# Design review: a minibinder against a bacterial DUF4325 domain-containing protein

The target is a bacterial DUF4325 domain-containing protein, or possibly one domain of it.

Target sequence: MFNKTGNHMNISIAKEFSDVPSGRYYADGEWTGEKFRTEYLAPKLKKADRQHPVIVNINDTEGYGSSFLEEAFGGLVRKENFSQDELNKILKIEANDTYRIYKETILEYIAEAK

Starting 74-residue minibinder: MKKIREYRYEKGDDPATFYLYLEEDDSGRPKRAVIIEEDKNGNREVVLLLRPESIEDAEEFFERYIRRYVRERQ

The target's site comprises the Val20–Ser22 and Thr61–Gly65 loops, a helix beginning at Ser66 and Ser67, and a helical face spanning Thr98 to Tyr109. The binder meets it with a strand (positions 48–50), the following loop and a helix. Every structure, gain, loss and tie described here is computed rather than measured. Each variant is built on the incumbent, the best design so far, and compared with it.

## The serine pair and the neighbouring loop

Glu53→Asp shortens a binder loop residue that touches target Ser66 and Ser67, hydrogen-bonding to both backbones and the Ser67 side chain. With this mutation, predicted binding gets much better, and the variant becomes the incumbent. Asp53 keeps those hydrogen bonds, so the shorter side chain may hold the same arrangement with less flexibility to give up.

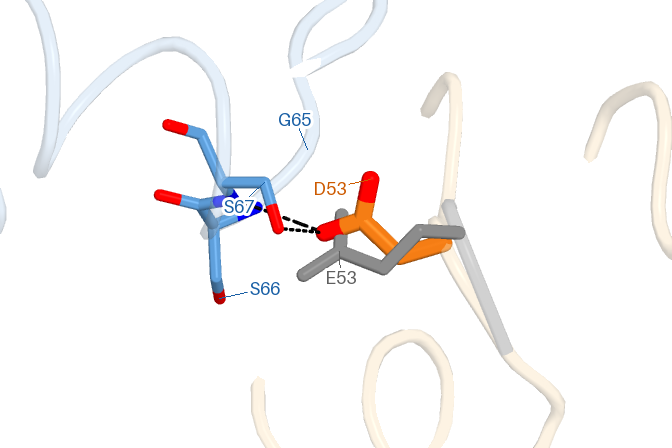
Glu53→Asp, with the old side chain gray, the new one orange, and target Gly65, Ser66 and Ser67 blue. Dashes in these pictures mark polar contacts in a single prediction; the discussion ignores those that don't recur across predictions.

Leu49→Asp replaces a strand residue that lies against target Glu62 and hydrogen-bonds through its backbone to Tyr102. For predicted binding, it proves very harmful. The binder can no longer be placed reliably, perhaps because Glu62 repels the new carboxylate.

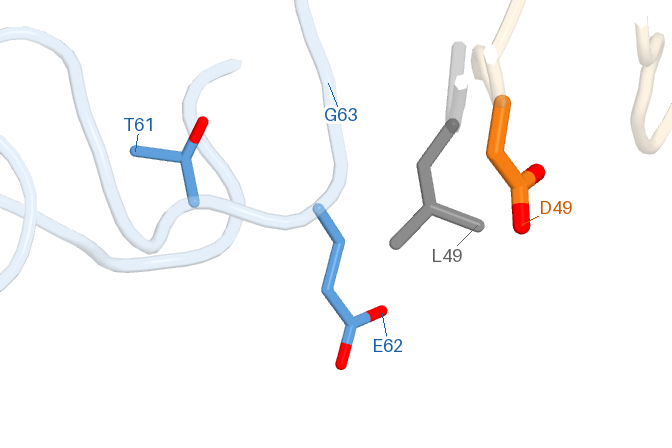
Leu49→Asp beside target Thr61, Glu62 and Gly63.

Leu48→Phe and Leu50→Phe enlarge two strand residues: the first rests on target Thr98, Ile101 and Tyr102, while the second grazes Glu62–Tyr64 and Tyr102. Once both are in the sequence, expected affinity is much lower. Phe48 loses Thr98, and binder Leu49 loses its bond to Tyr102. The rings may displace the strand, though neither can be blamed individually.

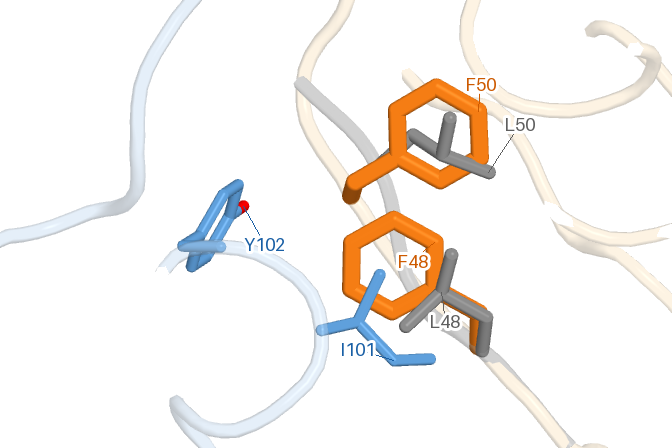
Leu48→Phe and Leu50→Phe near target Ile101 and Tyr102, with the old binder laid onto the new pose.

Asp53→Phe removes the carboxylate bonded to target Ser66 and Ser67. This binder is modelled to hold the target far more loosely. Phe53 lies against target Gly23 and Asp28 instead. Binder Asp57 picks up Ser67, apparently without making up for the lost bonds.

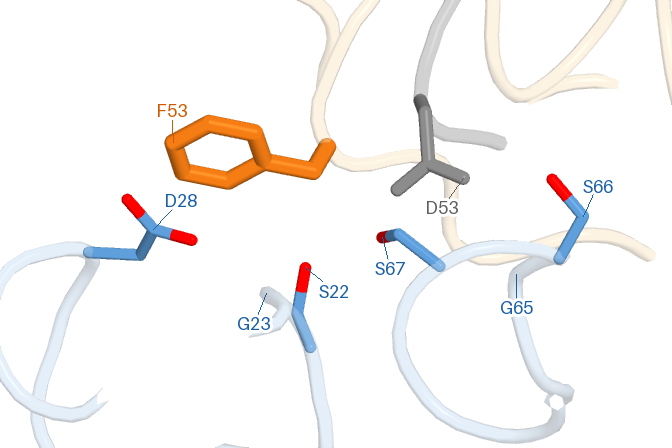
Asp53→Phe with target Gly23, Asp28, Ser66 and Ser67.

Pro52→Ile alters a loop residue that only brushes target Tyr64 and Gly65. The variant is expected to bind far less tightly than the incumbent. No dependable pose emerges. Proline restricts the backbone, so it may shape the loop for its neighbours' contacts.

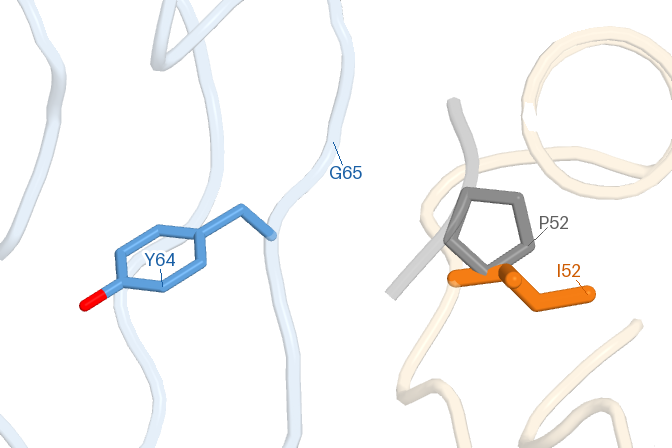
Pro52→Ile near target Tyr64 and Gly65.

## The helix and strand contacts

Arg71→Lys changes a binder helix residue that forms a salt bridge with target Glu104. For computed binding, the mutation is neutral. Lys71 finds no lasting partner, which suggests that the bridge contributes little.

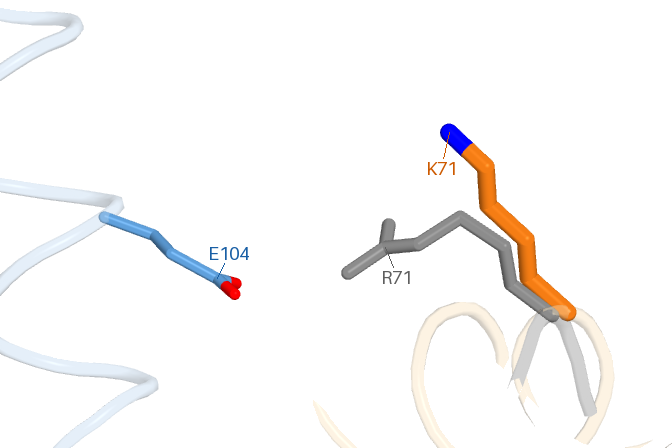
Arg71→Lys with target Glu104.

Leu50→Ile reshapes the strand residue that skims target Glu62, Gly63, Tyr64 and Tyr102. Here predicted binding gets better, and Ile50 joins Asp53 in the incumbent. The contacts are unchanged and do not explain the gain, although a β-branched side chain may steady the strand.

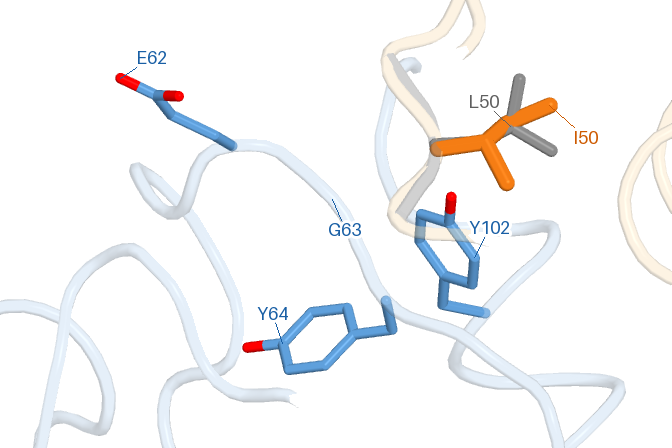
Leu50→Ile with target Glu62, Gly63, Tyr64 and Tyr102.

Arg32→Lys and Asp57→Tyr come together. Binder Arg32, on another strand, hardly reaches target Glu62, while Asp57, in the helix, hydrogen-bonds to the backbone and side chain of target Ser66. For modelled binding, the pair is very harmful. Lys32 remains marginal. Tyr57 lies along target Tyr64–Ser66 and bonds to the Tyr64 backbone instead. Losing the aspartate's bonds is a plausible cause, but is not isolated.

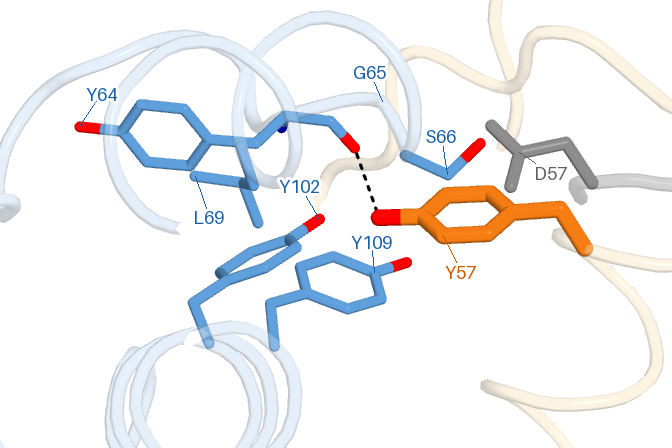
Asp57→Tyr with target Tyr64, Gly65 and Ser66.

## Around target Glu62

Leu49→Lys puts a positive charge where leucine rests on target Glu62. With lysine in place, predicted affinity is about the same, and the incumbent stands. Lys49 adds a salt bridge to Glu62 and keeps the backbone bond to Tyr102. The cost of stripping water from the charges may cancel the benefit.

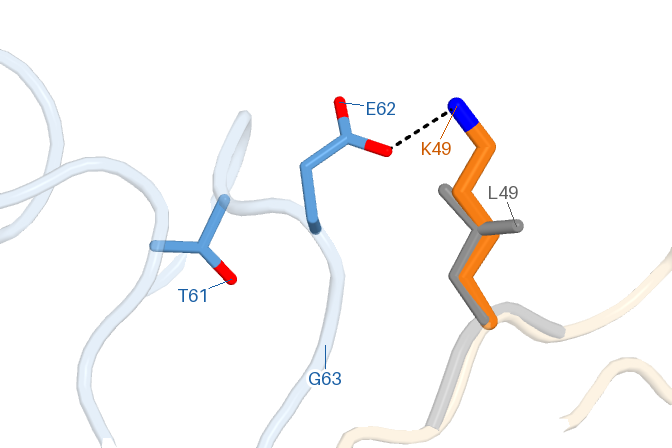
Leu49→Lys beside target Thr61, Glu62 and Gly63.

Arg51→Asp reverses a charge in the binder loop. The arginine spans target Val20, Pro21 and Glu62–Tyr64, bonding to the Pro21 backbone and pairing with Glu62. This binder is predicted to hold the target more loosely. Asp51 keeps the backbone-to-backbone bonds with Tyr64 and Gly65 and gains a bond to Ser22, but probably misses arginine's reach and charge.

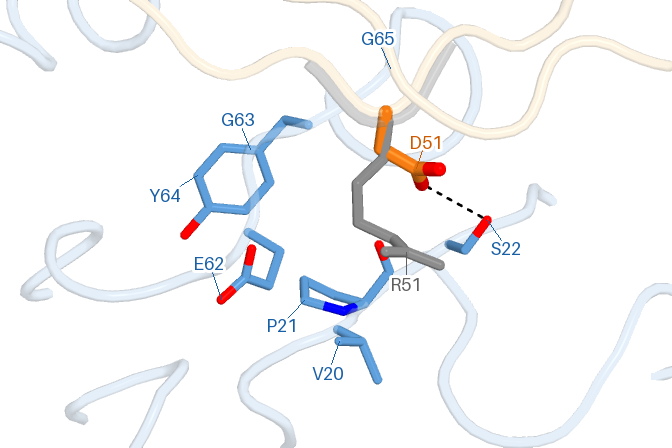
Arg51→Asp with target Val20–Ser22 and Glu62–Gly65.

## Along the binder helix

Asp57→Leu and Glu72→Trp replace two acids, the first bonded to target Ser66 and the second paired with Arg100. The variant is expected to bind much less tightly than the incumbent. Leu57 touches Ser66 without hydrogen bonds, and Trp72 makes no stable contact. Both replacements of Asp57 thus accompany large losses, suggesting that its bonds matter, though neither is tested alone.

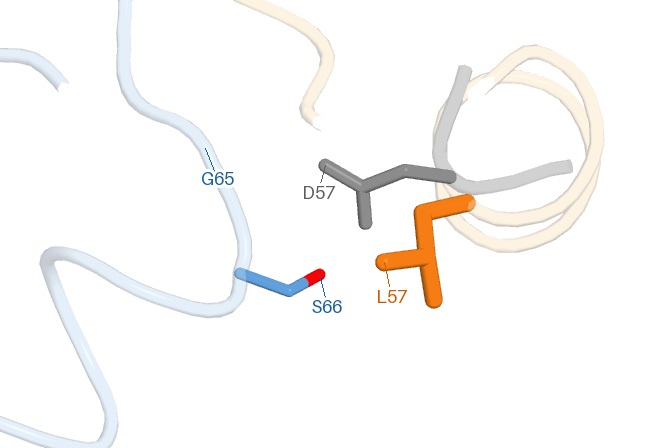
Asp57→Leu with target Gly65 and Ser66.

Phe61→Trp enlarges a ring lying on target Gly65, Tyr102 and Thr105, while Arg68→Met removes a positive charge that sits against target Arg100 and Ile101. For predicted binding, the combination is beneficial, and both enter the incumbent. Trp61 additionally reaches Leu69 and Ile101 and hydrogen-bonds to Ser66. Met68 keeps arginine's packing, and binder Tyr65 now meets Ile101. Fuller packing, relief of repulsion from Arg100, or both could be responsible.

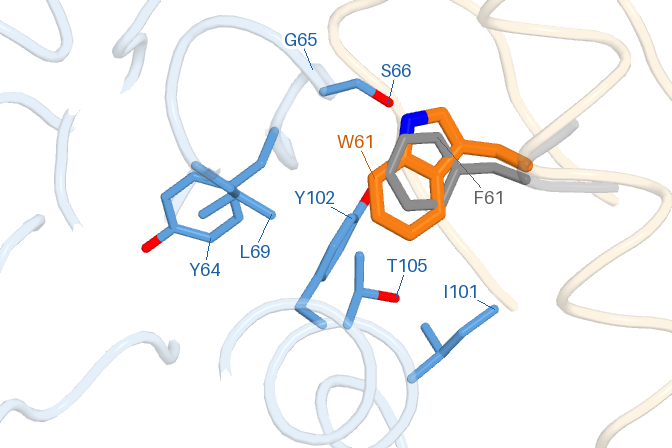
Phe61→Trp with target Ser66, Leu69, Ile101, Tyr102 and Thr105.

Leu49→Lys, beside target Glu62, is now paired with Trp61→Ile, which removes the ring spanning both target helices. With these two, computed binding stays about where it was, and neither is kept. Ile61 makes only glancing contact, while Lys49 bridges to Glu62 and binder Arg51 stops doing so. Since Lys49 is neutral on its own, the tryptophan's extra contacts may be dispensable, and Met68 may account for some of the preceding gain.

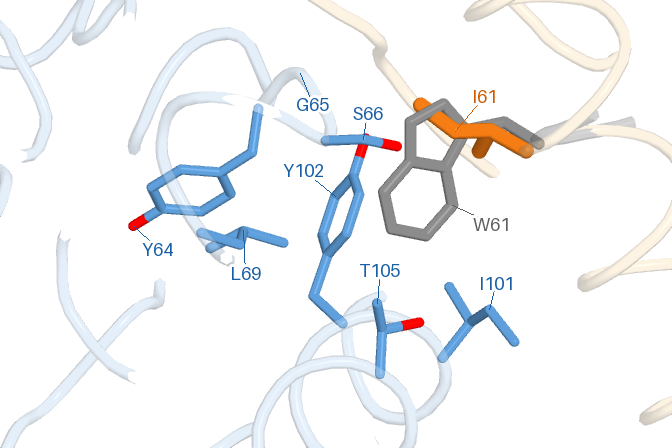
Trp61→Ile with target Tyr64–Ser66, Leu69 and Tyr102.

## Facing target Glu62, Ile101 and Tyr102

Leu49→Met puts a more flexible hydrophobic residue where leucine meets target Glu62. For predicted binding, it is inconsequential, and leucine stays. Met49 makes the same contacts, including the backbone bond to Tyr102, which plausibly matters more than the side chain's shape.

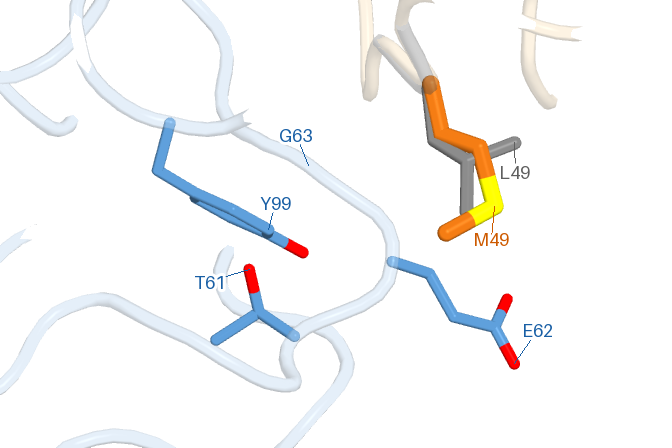
Leu49→Met with target Thr61–Gly63 and Tyr99.

Leu48→Tyr enlarges the strand residue resting on target Ile101 and Tyr102. Once it is in the sequence, modelled affinity is lower. Tyr48 adds contact with target Thr98 and Tyr99 and bonds to the backbones of Asp97, Arg100 and Ile101, but binder Tyr65 loses Ile101. An aromatic ring may fit poorly here despite the extra bonds, consistent with the Phe48-containing variant.

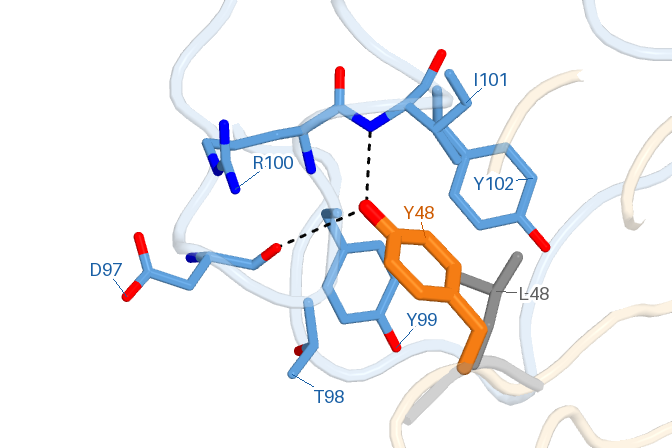
Leu48→Tyr with target Asp97 through Tyr102.

Leu49→Lys, against target Glu62, is combined with Tyr65→Phe, which removes the hydroxyl from a helix residue touching target Ile101. The variant is expected to bind about as well as the incumbent, and is not adopted. Phe65 keeps its contact, so the hydroxyl seems unnecessary. Lys49 again takes the Glu62 bridge from binder Arg51, probably an even trade.

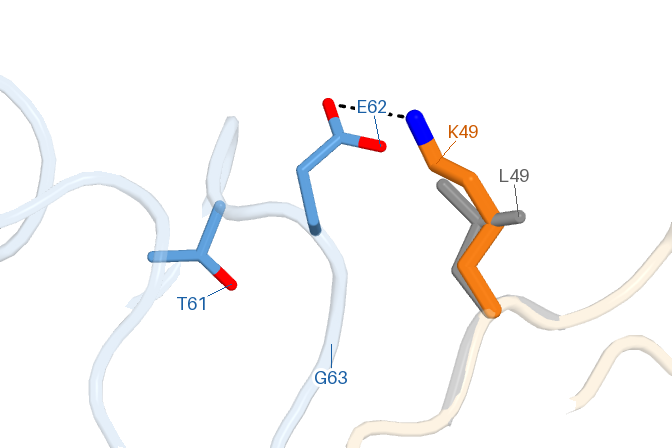
Leu49→Lys with target Thr61, Glu62 and Gly63.

## The whole interface

The best design carries Glu53→Asp, Leu50→Ile, Phe61→Trp and Arg68→Met. It is predicted to bind far better than the starting design, with a confidently modelled interface.

Final sequence: MKKIREYRYEKGDDPATFYLYLEEDDSGRPKRAVIIEEDKNGNREVVLLIRPDSIEDAEEWFERYIRMYVRERQ

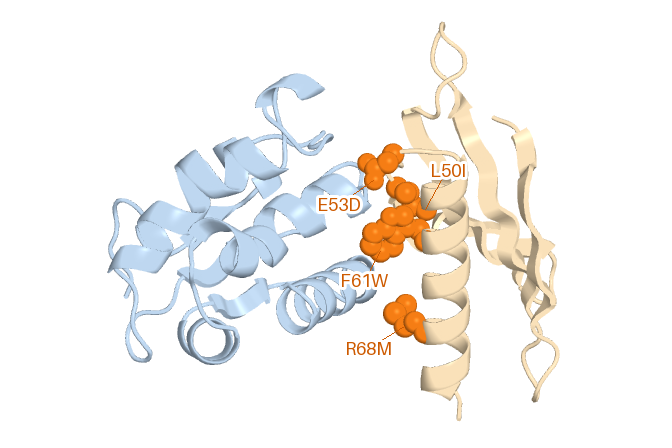
The final complex, with the target pale blue, the binder pale orange, and side chains that differ from the start as orange spheres.

The predictions favor a binder loop with a long, positive arginine at 51 against the target's Glu62 loop, proline at 52, and aspartate at 53 bonding to target Ser66 and Ser67, probably supported by aspartate at 57. On the strand, they favor leucine at 48 and isoleucine at 50, while 49 accepts leucine, methionine or lysine. On the helix, they favor tryptophan at 61 together with uncharged methionine at 68 beside target Arg100, although 61 appears tolerant, as do 65 and 71 for conservative swaps. They argue against acids at 49 or 51, aromatic rings at 48 and possibly 50, replacing the proline, and trading the serine-binding aspartates for bulky or hydrophobic side chains.